The target is a DUF2577 family protein from Eubacteriales, possibly a single domain of it. The site is built mostly from strands and their connecting loops, with a helical residue alongside, and mixes hydrophobic and charged side chains. The binder is a nanobody, with residues numbered sequentially along each chain instead of by an antibody convention.

Target sequence: MNFLDIIKSSILHTISSIKFVETYIGEVIEEEFLKIKLDEKLFITEDEIIKTSSFNEPIKKGTKLFMIRESGGQRFFIIDTIVDN

Starting nanobody: QVQLQESGGGLVQAGGSLRLSCAASERIDSFAAMGWFRQGPGKEREFAAAIVMLIDKTYYADSVKGRFTISRDNDKNTVYLQMNSLKPDDTAVYYCAAAEFIELSGVYPLESYDYWGQGTQVTVSS

A model of the two together, with the target as the first chain:
């Protein structure tokens, strides 16, 4: 193990111990049993989704959502919809 | 063809440690998730640990929590399983797996994983 590997490992360990709030833009791909695409490969369902009380509108397929998650957490909070253009 | 190759298995005394490695033929950050499953004598293959790449979140079976740590090194195209405080019940063939796509609720069932390694034997003696 060389010196650079040790330094990289120490930096990554330190960063991983800090809690962040992470942001995501998700796209609704199913409406009835809500399914949201976070990127091309990762999907979440209603079990991972939290809505605010003010978020009462029906969510249509293709809608973009601004979402947040605490680093290390499993639940994604919908903050608002994003209007394309 | 995606190829996964495990290494690092062997014979170890109870209380000991081993680190398993899984080298991938593609970049590991191109998978949605990678994980480790194990199959003990006469048992079904069971989940041990996984990491979901986009959110950098790790998951563990209750039986290994606190003793096993999954990690990755994207530069080396490798996922690791650090196994500490090993018990005879940890004796199994350990398989590396990767999923092209994943639902976050689906990290545990083996059906979510598309690619599998050949397995590496871990034997823990008392």
């Amino acid at each position: 193990m060389n010196f650079l590997d040790i330094i990289k490992s120490s930096i990554l360990h330190t960063i991983s111990s800090i809690k962040f709030v992470e942001t995501y833009i998700g796209e609704v791909i199913e409406e009835e049993f809500l399914k949201i695409k976070l990127d091309e490969k990762l999907f979440i369902t209603e079990d991972e989704i939290i809505k605010t009380s003010s978020f009462n509108e029906p969510i249509k397929k293709g809608t973009k959502l601004f979402m947040i998650r605490e680093s290390g957490g499993q639940r994604f909070f919908i903050i608002d919809t994003i209007v394309d253009n | 063809q995606v190829q996964l190759q495990e290494s690092g298995g062997g014979l170890v005394q109870a209380g000991g440690s081993l680190r398993l490695s899984c080298a991938a033929s593609e970049r590991i950050d191109s998978f949605a998730a990678m994980g480790w499953f194990r199959q003990g004598p006469g048992k079904e293959r069971e989940f041990a640990a996984a990491i979901v790449m986009l959110i950098d979140k790790t998951y563990y079976a209750d039986s290994v929590k606190g003793r096993f740590t999954i990690s990755r090194d994207n530069d080396k195209n490798t996922v690791y399983l650090q196994m500490n405080s090993l018990k005879p019940d940890d004796t199994a063939v350990y398989y590396c797996a990767a999923a092209e796509f994943i639902e976050l609720s689906g990290v545990y069932p083996l059906e979510s994983y598309d690619y599998w390694g050949q397995g590496t034997q871990v034997t823990v003696s008392s």

Every structure and outcome described here is a computed prediction, untested in the laboratory. Each mutant of the nanobody is compared with the parent sequence, meaning the best design up to that point.

## Mutant 1: positions 57 and 102

K57L + I102T ranks about level with the parent sequence, which is retained. In CDR2, Leu57 gives up the lysine's hydrogen bond to target Gly72 but still rests against that loop, while binder Tyr59 loses its bond to target Gln74. In CDR3, Thr102 keeps the backbone hydrogen bonds to target Lys41 and Phe43, suggesting some freedom in this side chain.

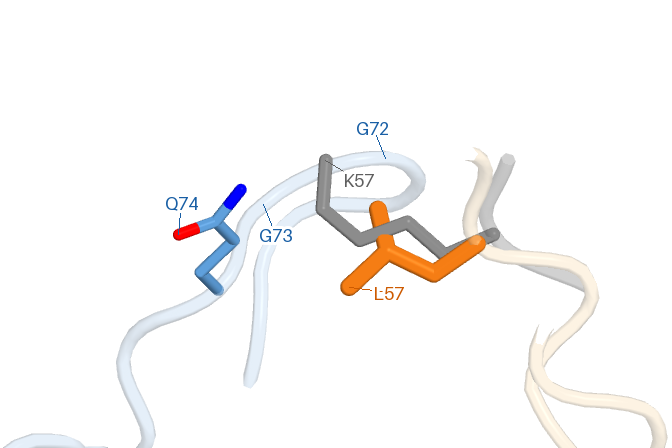
K57L beside target Gly72, Gly73 and Gln74, with the old side chain gray, the new one orange and the target blue. The close-ups each come from a single predicted structure, whose polar contacts are dashed; the description keeps to bonds found in a majority of the models.

## Mutant 2: positions 54 and 105

L54G + S105F is strongly disfavored by the calculation and has no reliable bound structure. Glycine removes the CDR2 side chain that lies against target Leu38, Asp39 and Leu42. Phenylalanine puts a large ring where CDR3 Ser105 only grazes target Thr45 and Glu48. Lost packing, crowding or both could be responsible.

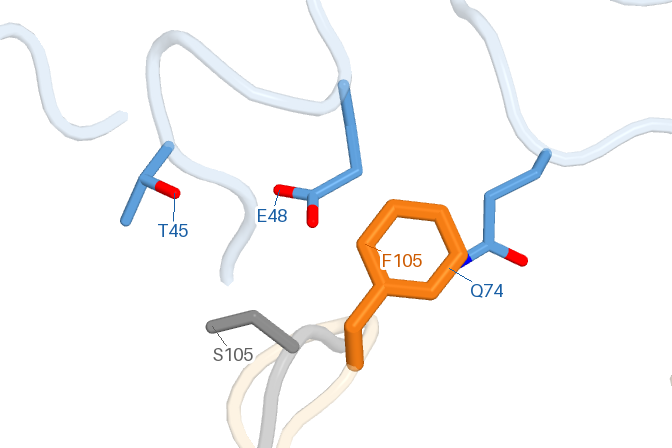
S105F, overlaid on the parent pose, near target Thr45, Glu48 and Gln74.

## Mutant 3: positions 55 and 100

I55T + E100R ranks far lower, and its placement on the target is uncertain. Threonine offers less nonpolar surface than Ile55, which contacts target Tyr24 and Arg69. Arginine reverses the charge of Glu100, so a salt bridge with target Lys41 may become a repulsion.

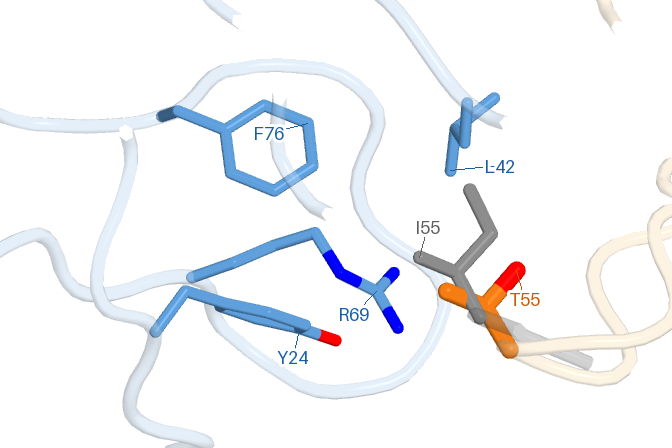
I55T, overlaid on the parent pose, among target Tyr24, Leu42, Arg69 and Phe76.

## Mutant 4: positions 32 and 54

A32F + L54Y is greatly inferior by the score, with no dependable complex to inspect. In the parent, CDR1 Ala32 touches target Lys41 and Leu54 touches the neighboring Leu42. Two aromatic rings may be too much bulk for this short stretch of the target.

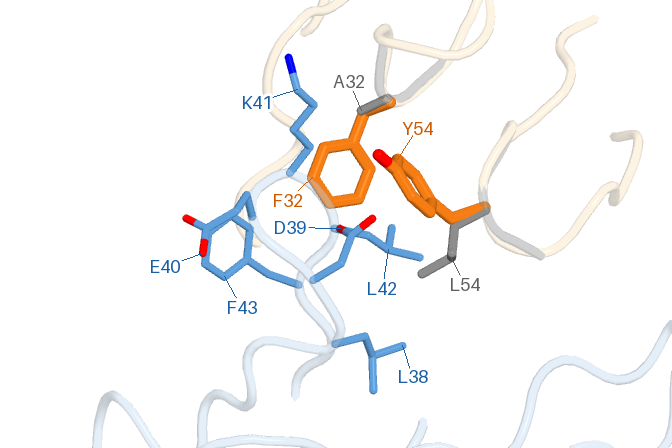
A32F + L54Y, overlaid on the parent pose, along target Leu38 through Phe43.

## Mutant 5: positions 32 and 105

The calculation heavily disfavors A32T + S105R, leaving the binding mode unresolved. Threonine adds a branched, polar group next to target Lys41. Arginine might seem a good partner for target Glu48, but it is much longer than serine and may not fit.

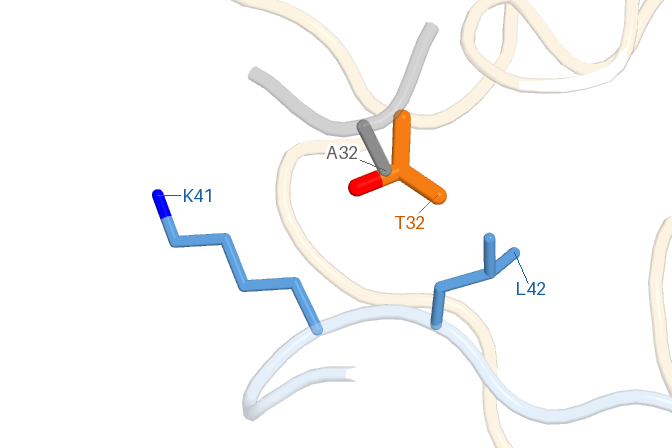
A32T beside target Lys41 and Leu42.

## Mutant 6: positions 102 and 105

I102V + S105R also ranks much lower and yields no trustworthy pose. Valine should be able to keep the backbone bonds to target Lys41 and Phe43, as the similarly shaped threonine does in mutant 1. Suspicion therefore falls on Arg105, although it is never tested alone.

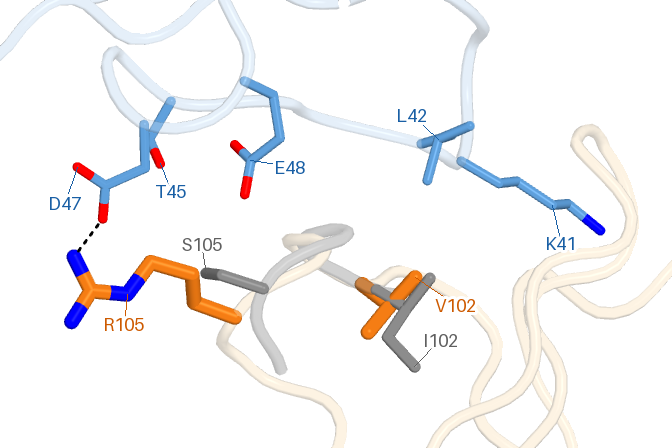
I102V + S105R near target Lys41, Leu42, Thr45, Asp47 and Glu48.

## Mutant 7: positions 32 and 52

A32W + V52E is far inferior by the score and cannot be placed with confidence. Tryptophan replaces a single methyl group against target Lys41. Glutamate brings a charge to the spot where CDR2 Val52 meets target Leu42, and burying an unpaired charge is generally costly.

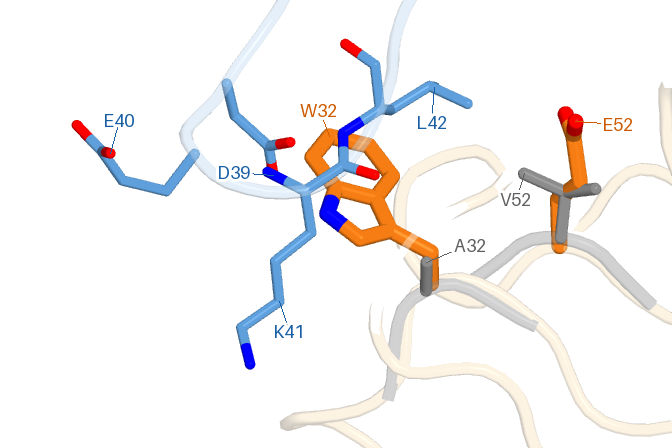
A32W + V52E, overlaid on the parent pose, facing target Asp39 through Leu42.

## Mutant 8: positions 32 and 54

A32D + L54I falls far below the parent sequence in rank, again without a credible complex. Aspartate could in principle pair with target Lys41, and isoleucine merely shifts the branch point of the leucine beside target Leu42. The parent's contacts do not explain so large a drop, though the repeated losses involving position 32 suggest little room there.

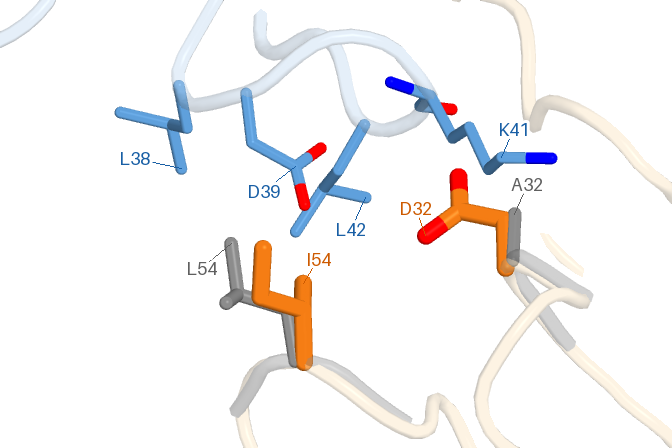
A32D + L54I, overlaid on the parent pose, near target Leu38, Asp39, Lys41 and Leu42.

## Mutant 9: positions 55 and 57

I55L + K57L is superior by the score and becomes the parent sequence. Leu55 keeps the backbone hydrogen bond to target Arg69 and trades contact with target Tyr24 for Leu42 and Phe76, a hydrophobic pair well suited to leucine. Leu57 lies against target Gly73 and Gln74.

Elsewhere, binder Leu104 reaches target Leu42 as binder Val52 leaves it, and the backbone of binder Ser105 bonds to target Glu48. Since K57L brings no gain in mutant 1, I55L is the likelier contributor, but the two may act together.

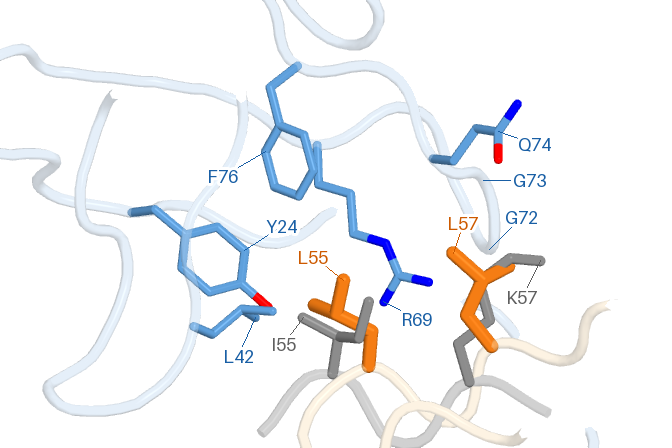
I55L + K57L against target Tyr24, Leu42, Arg69, Gln74 and Phe76.

## Mutant 10: positions 101 and 104

F101H + L104N is sharply disfavored by the calculation, and no convincing pose emerges. Both mutations make CDR3 more polar. Phe101 covers target Glu40, Lys41 and Phe43, while Leu104 nestles among target Leu42, Ile44 and Glu48. Asparagine is probably a poor match for that largely nonpolar patch, although histidine may share the blame.

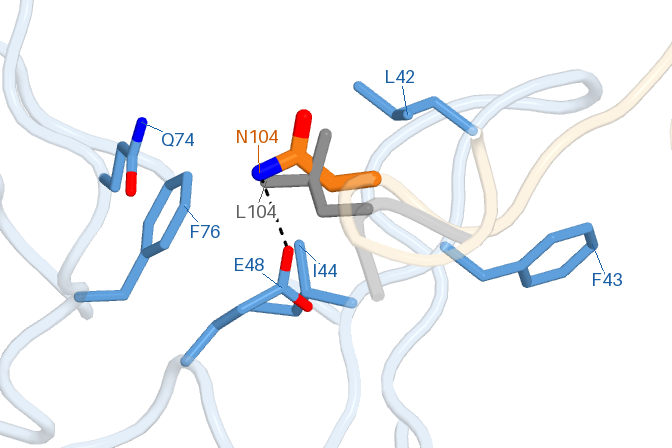
L104N among target Leu42, Phe43, Ile44 and Glu48.

## Mutant 11: positions 55 and 57

L55R + L57F ranks much lower. Arg55 abandons the leucine's contacts with target Leu42, Arg69 and Phe76, instead touching target Tyr24 and hydrogen bonding to the target's Thr23 backbone. Phe57 leaves the target's Gly73 and Gln74 for Tyr24, Arg69 and Phe76. The ring partly fills the vacated place, but apparently cannot make up for the rearrangement and the lost backbone bond to Arg69.

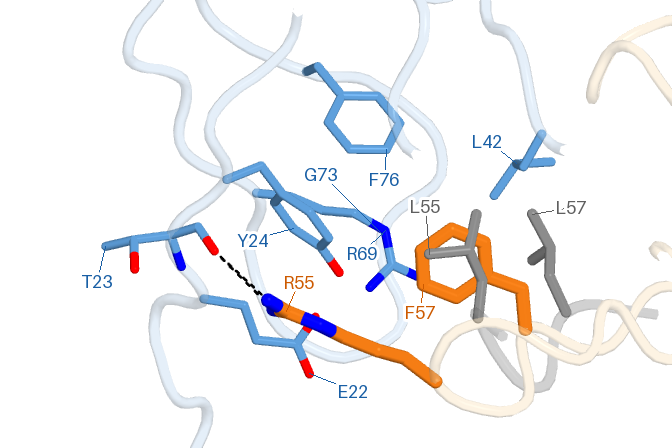
L55R + L57F near target Thr23, Tyr24, Leu42, Arg69 and Phe76.

## Mutant 12: positions 54 and 57

L54F + L57M is inferior by the score. Phe54 adds target Tyr24 and Leu38 to the leucine's partners, and Met57 shifts from target Gly73 toward Arg69. However, binder Leu55 loses both its packing and its backbone bond with Arg69, and binder Tyr59 no longer bonds to target Gln74. The added packing seems to come at the neighbors' expense.

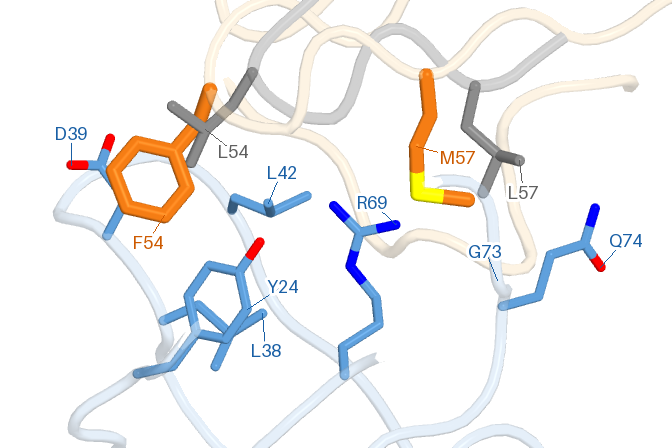
L54F + L57M beside target Tyr24, Leu38, Asp39, Leu42, Arg69 and Gln74.

## Mutant 13: positions 55 and 104

L55H + L104K is strongly disfavored, and the calculation settles on no reliable arrangement. Both parent leucines touch target Leu42, with Leu55 also reaching target Phe76 and Leu104 target Ile44. Polar replacements probably suit this surface poorly, even though lysine could be attracted to target Glu48.

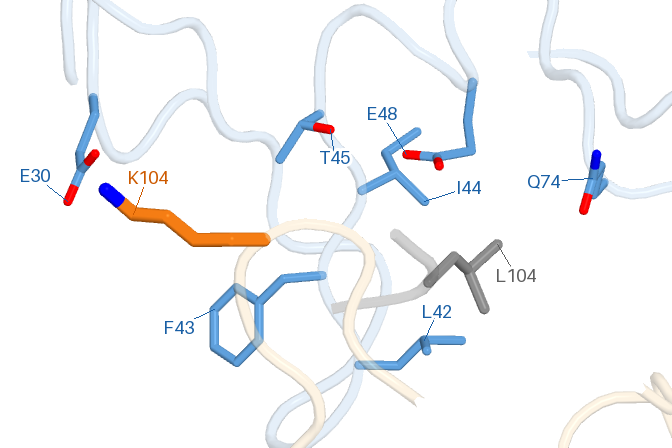
L104K, overlaid on the parent pose, near target Leu42, Ile44 and Glu48.

## Mutant 14: positions 101 and 103

F101V + E103T ranks higher and is carried forward as the parent sequence. Val101 keeps contact with target Lys41 and Phe43 but not Glu40. Thr103 gives up the glutamate's salt bridge with target Lys35 and leans on Phe43, and the bridge from binder Glu100 to target Lys41 also disappears.

Exposed salt bridges often contribute little. Valine and threonine both favor extended backbones, so they may help CDR3 pair with the target strand, an inference the contacts alone cannot confirm.

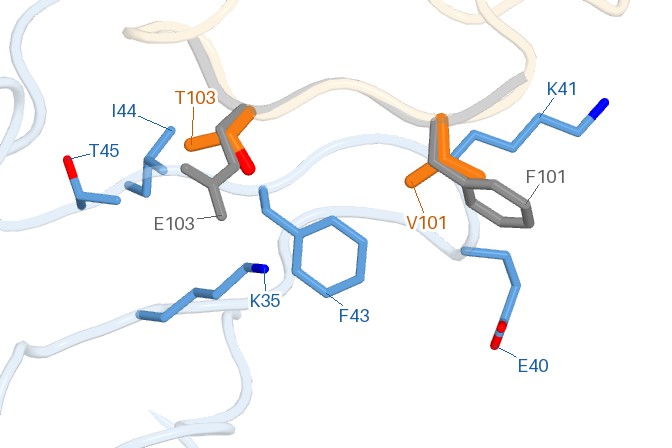
F101V + E103T near target Lys35, Glu40, Lys41 and Phe43.

## Mutant 15: positions 54 and 59

The calculation favors L54R + Y59L, making it the new parent sequence. Arg54 turns simple contact with target Asp39 into a salt bridge, keeps target Leu42 and adds Tyr24. Arginine plausibly suits this mixed surface because it carries its charge on a nonpolar stem. Leu59 replaces the tyrosine's hydrogen bond to target Gln74 with packing, and binder Leu104 moves from target Leu42 to Gln74. The two mutations' shares of the gain cannot be separated.

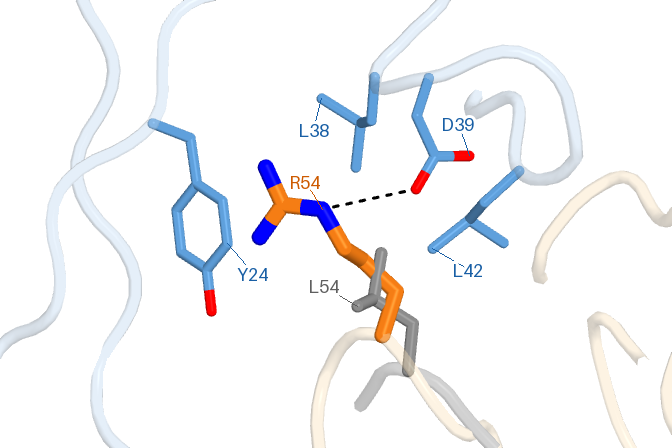
L54R beside target Tyr24, Leu38, Asp39 and Leu42.

## Mutant 16: positions 30 and 101

S30D + V101Q is essentially equivalent by the score, so the parent sequence stays. Gln101 retains contact with target Lys41 and Phe43 and adds a hydrogen bond to the target's Glu40 backbone. In CDR1, Asp30 loses the serine's backbone bond to Lys41 and only brushes it, despite their opposite charges.

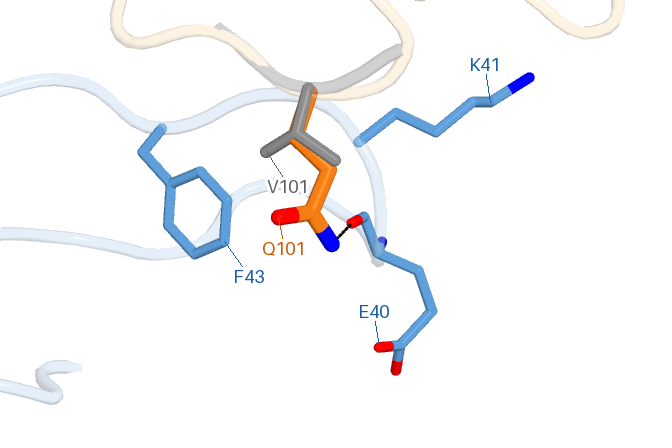
V101Q beside target Glu40, Lys41 and Phe43.

## Mutant 17: positions 31 and 101

F31R + V101Q ranks about the same as the parent sequence and is not adopted. CDR1 Phe31 scarcely meets target Lys41, and Arg31 makes no lasting contact. Gln101 again bonds to the target's Glu40 backbone. Two even results suggest that this extra bond adds little and that position 101 need not be hydrophobic or branched.

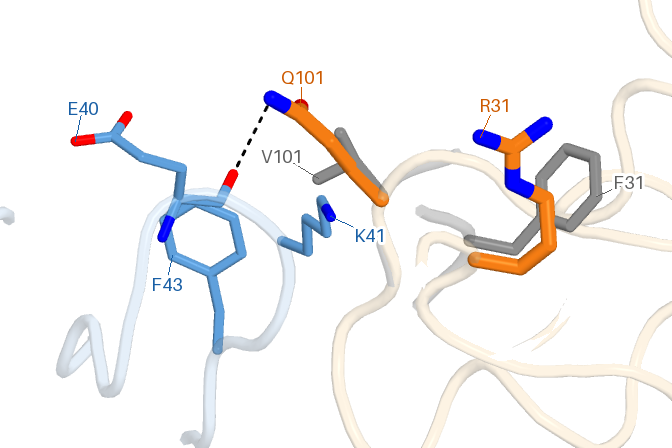
F31R + V101Q, with target Glu40, Lys41 and Phe43.

## What the predictions favor

The best design is mutant 15, which carries L54R + I55L + K57L + Y59L + F101V + E103T. It ranks far higher than the starting nanobody, and its interface is predicted with confidence.

Final nanobody: QVQLQESGGGLVQAGGSLRLSCAASERIDSFAAMGWFRQGPGKEREFAAAIVMRLDLTLYADSVKGRFTISRDNDKNTVYLQMNSLKPDDTAVYYCAAAEVITLSGVYPLESYDYWGQGTQVTVSS

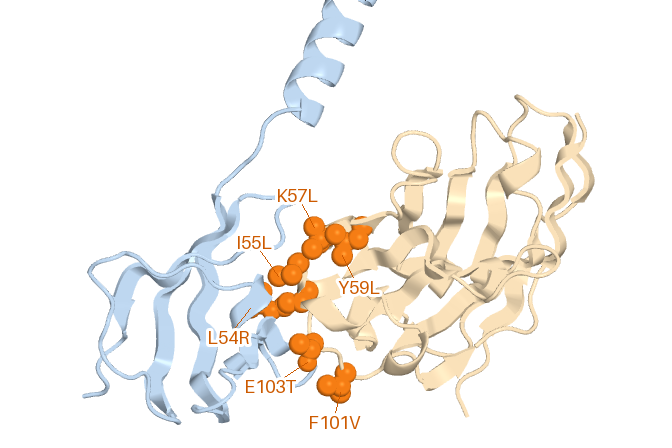
The final complex, with the target pale blue, the binder pale orange and side chains that differ from the start shown as orange spheres.

The predictions favor a CDR3 whose backbone, at binder positions 102 and 104, pairs with target Lys41 and Phe43. Valine or glutamine serves at 101 and threonine at 103. Leucine at 104 covers target Ile44, and a small serine at 105 accompanies a backbone bond to target Glu48.

In CDR2, the favored pattern is Val52 against target Leu42, Arg54 paired with target Asp39, and Leu55 among target Tyr24, Leu42, Arg69 and Phe76, with its backbone bonded to Arg69. Leucines at binder positions 57 and 59 flank target Gln74, which also hydrogen bonds to binder Tyr108. In CDR1, Ser30 and Ala32 meet target Lys41.

Because every mutation is tested in a pair, the cautions are inferences. The predictions argue against enlarging binder position 32 or 105, placing polar side chains at 55 or 104, introducing a negative charge at 52 or a positive one at 100, and using glycine or an aromatic ring at 54.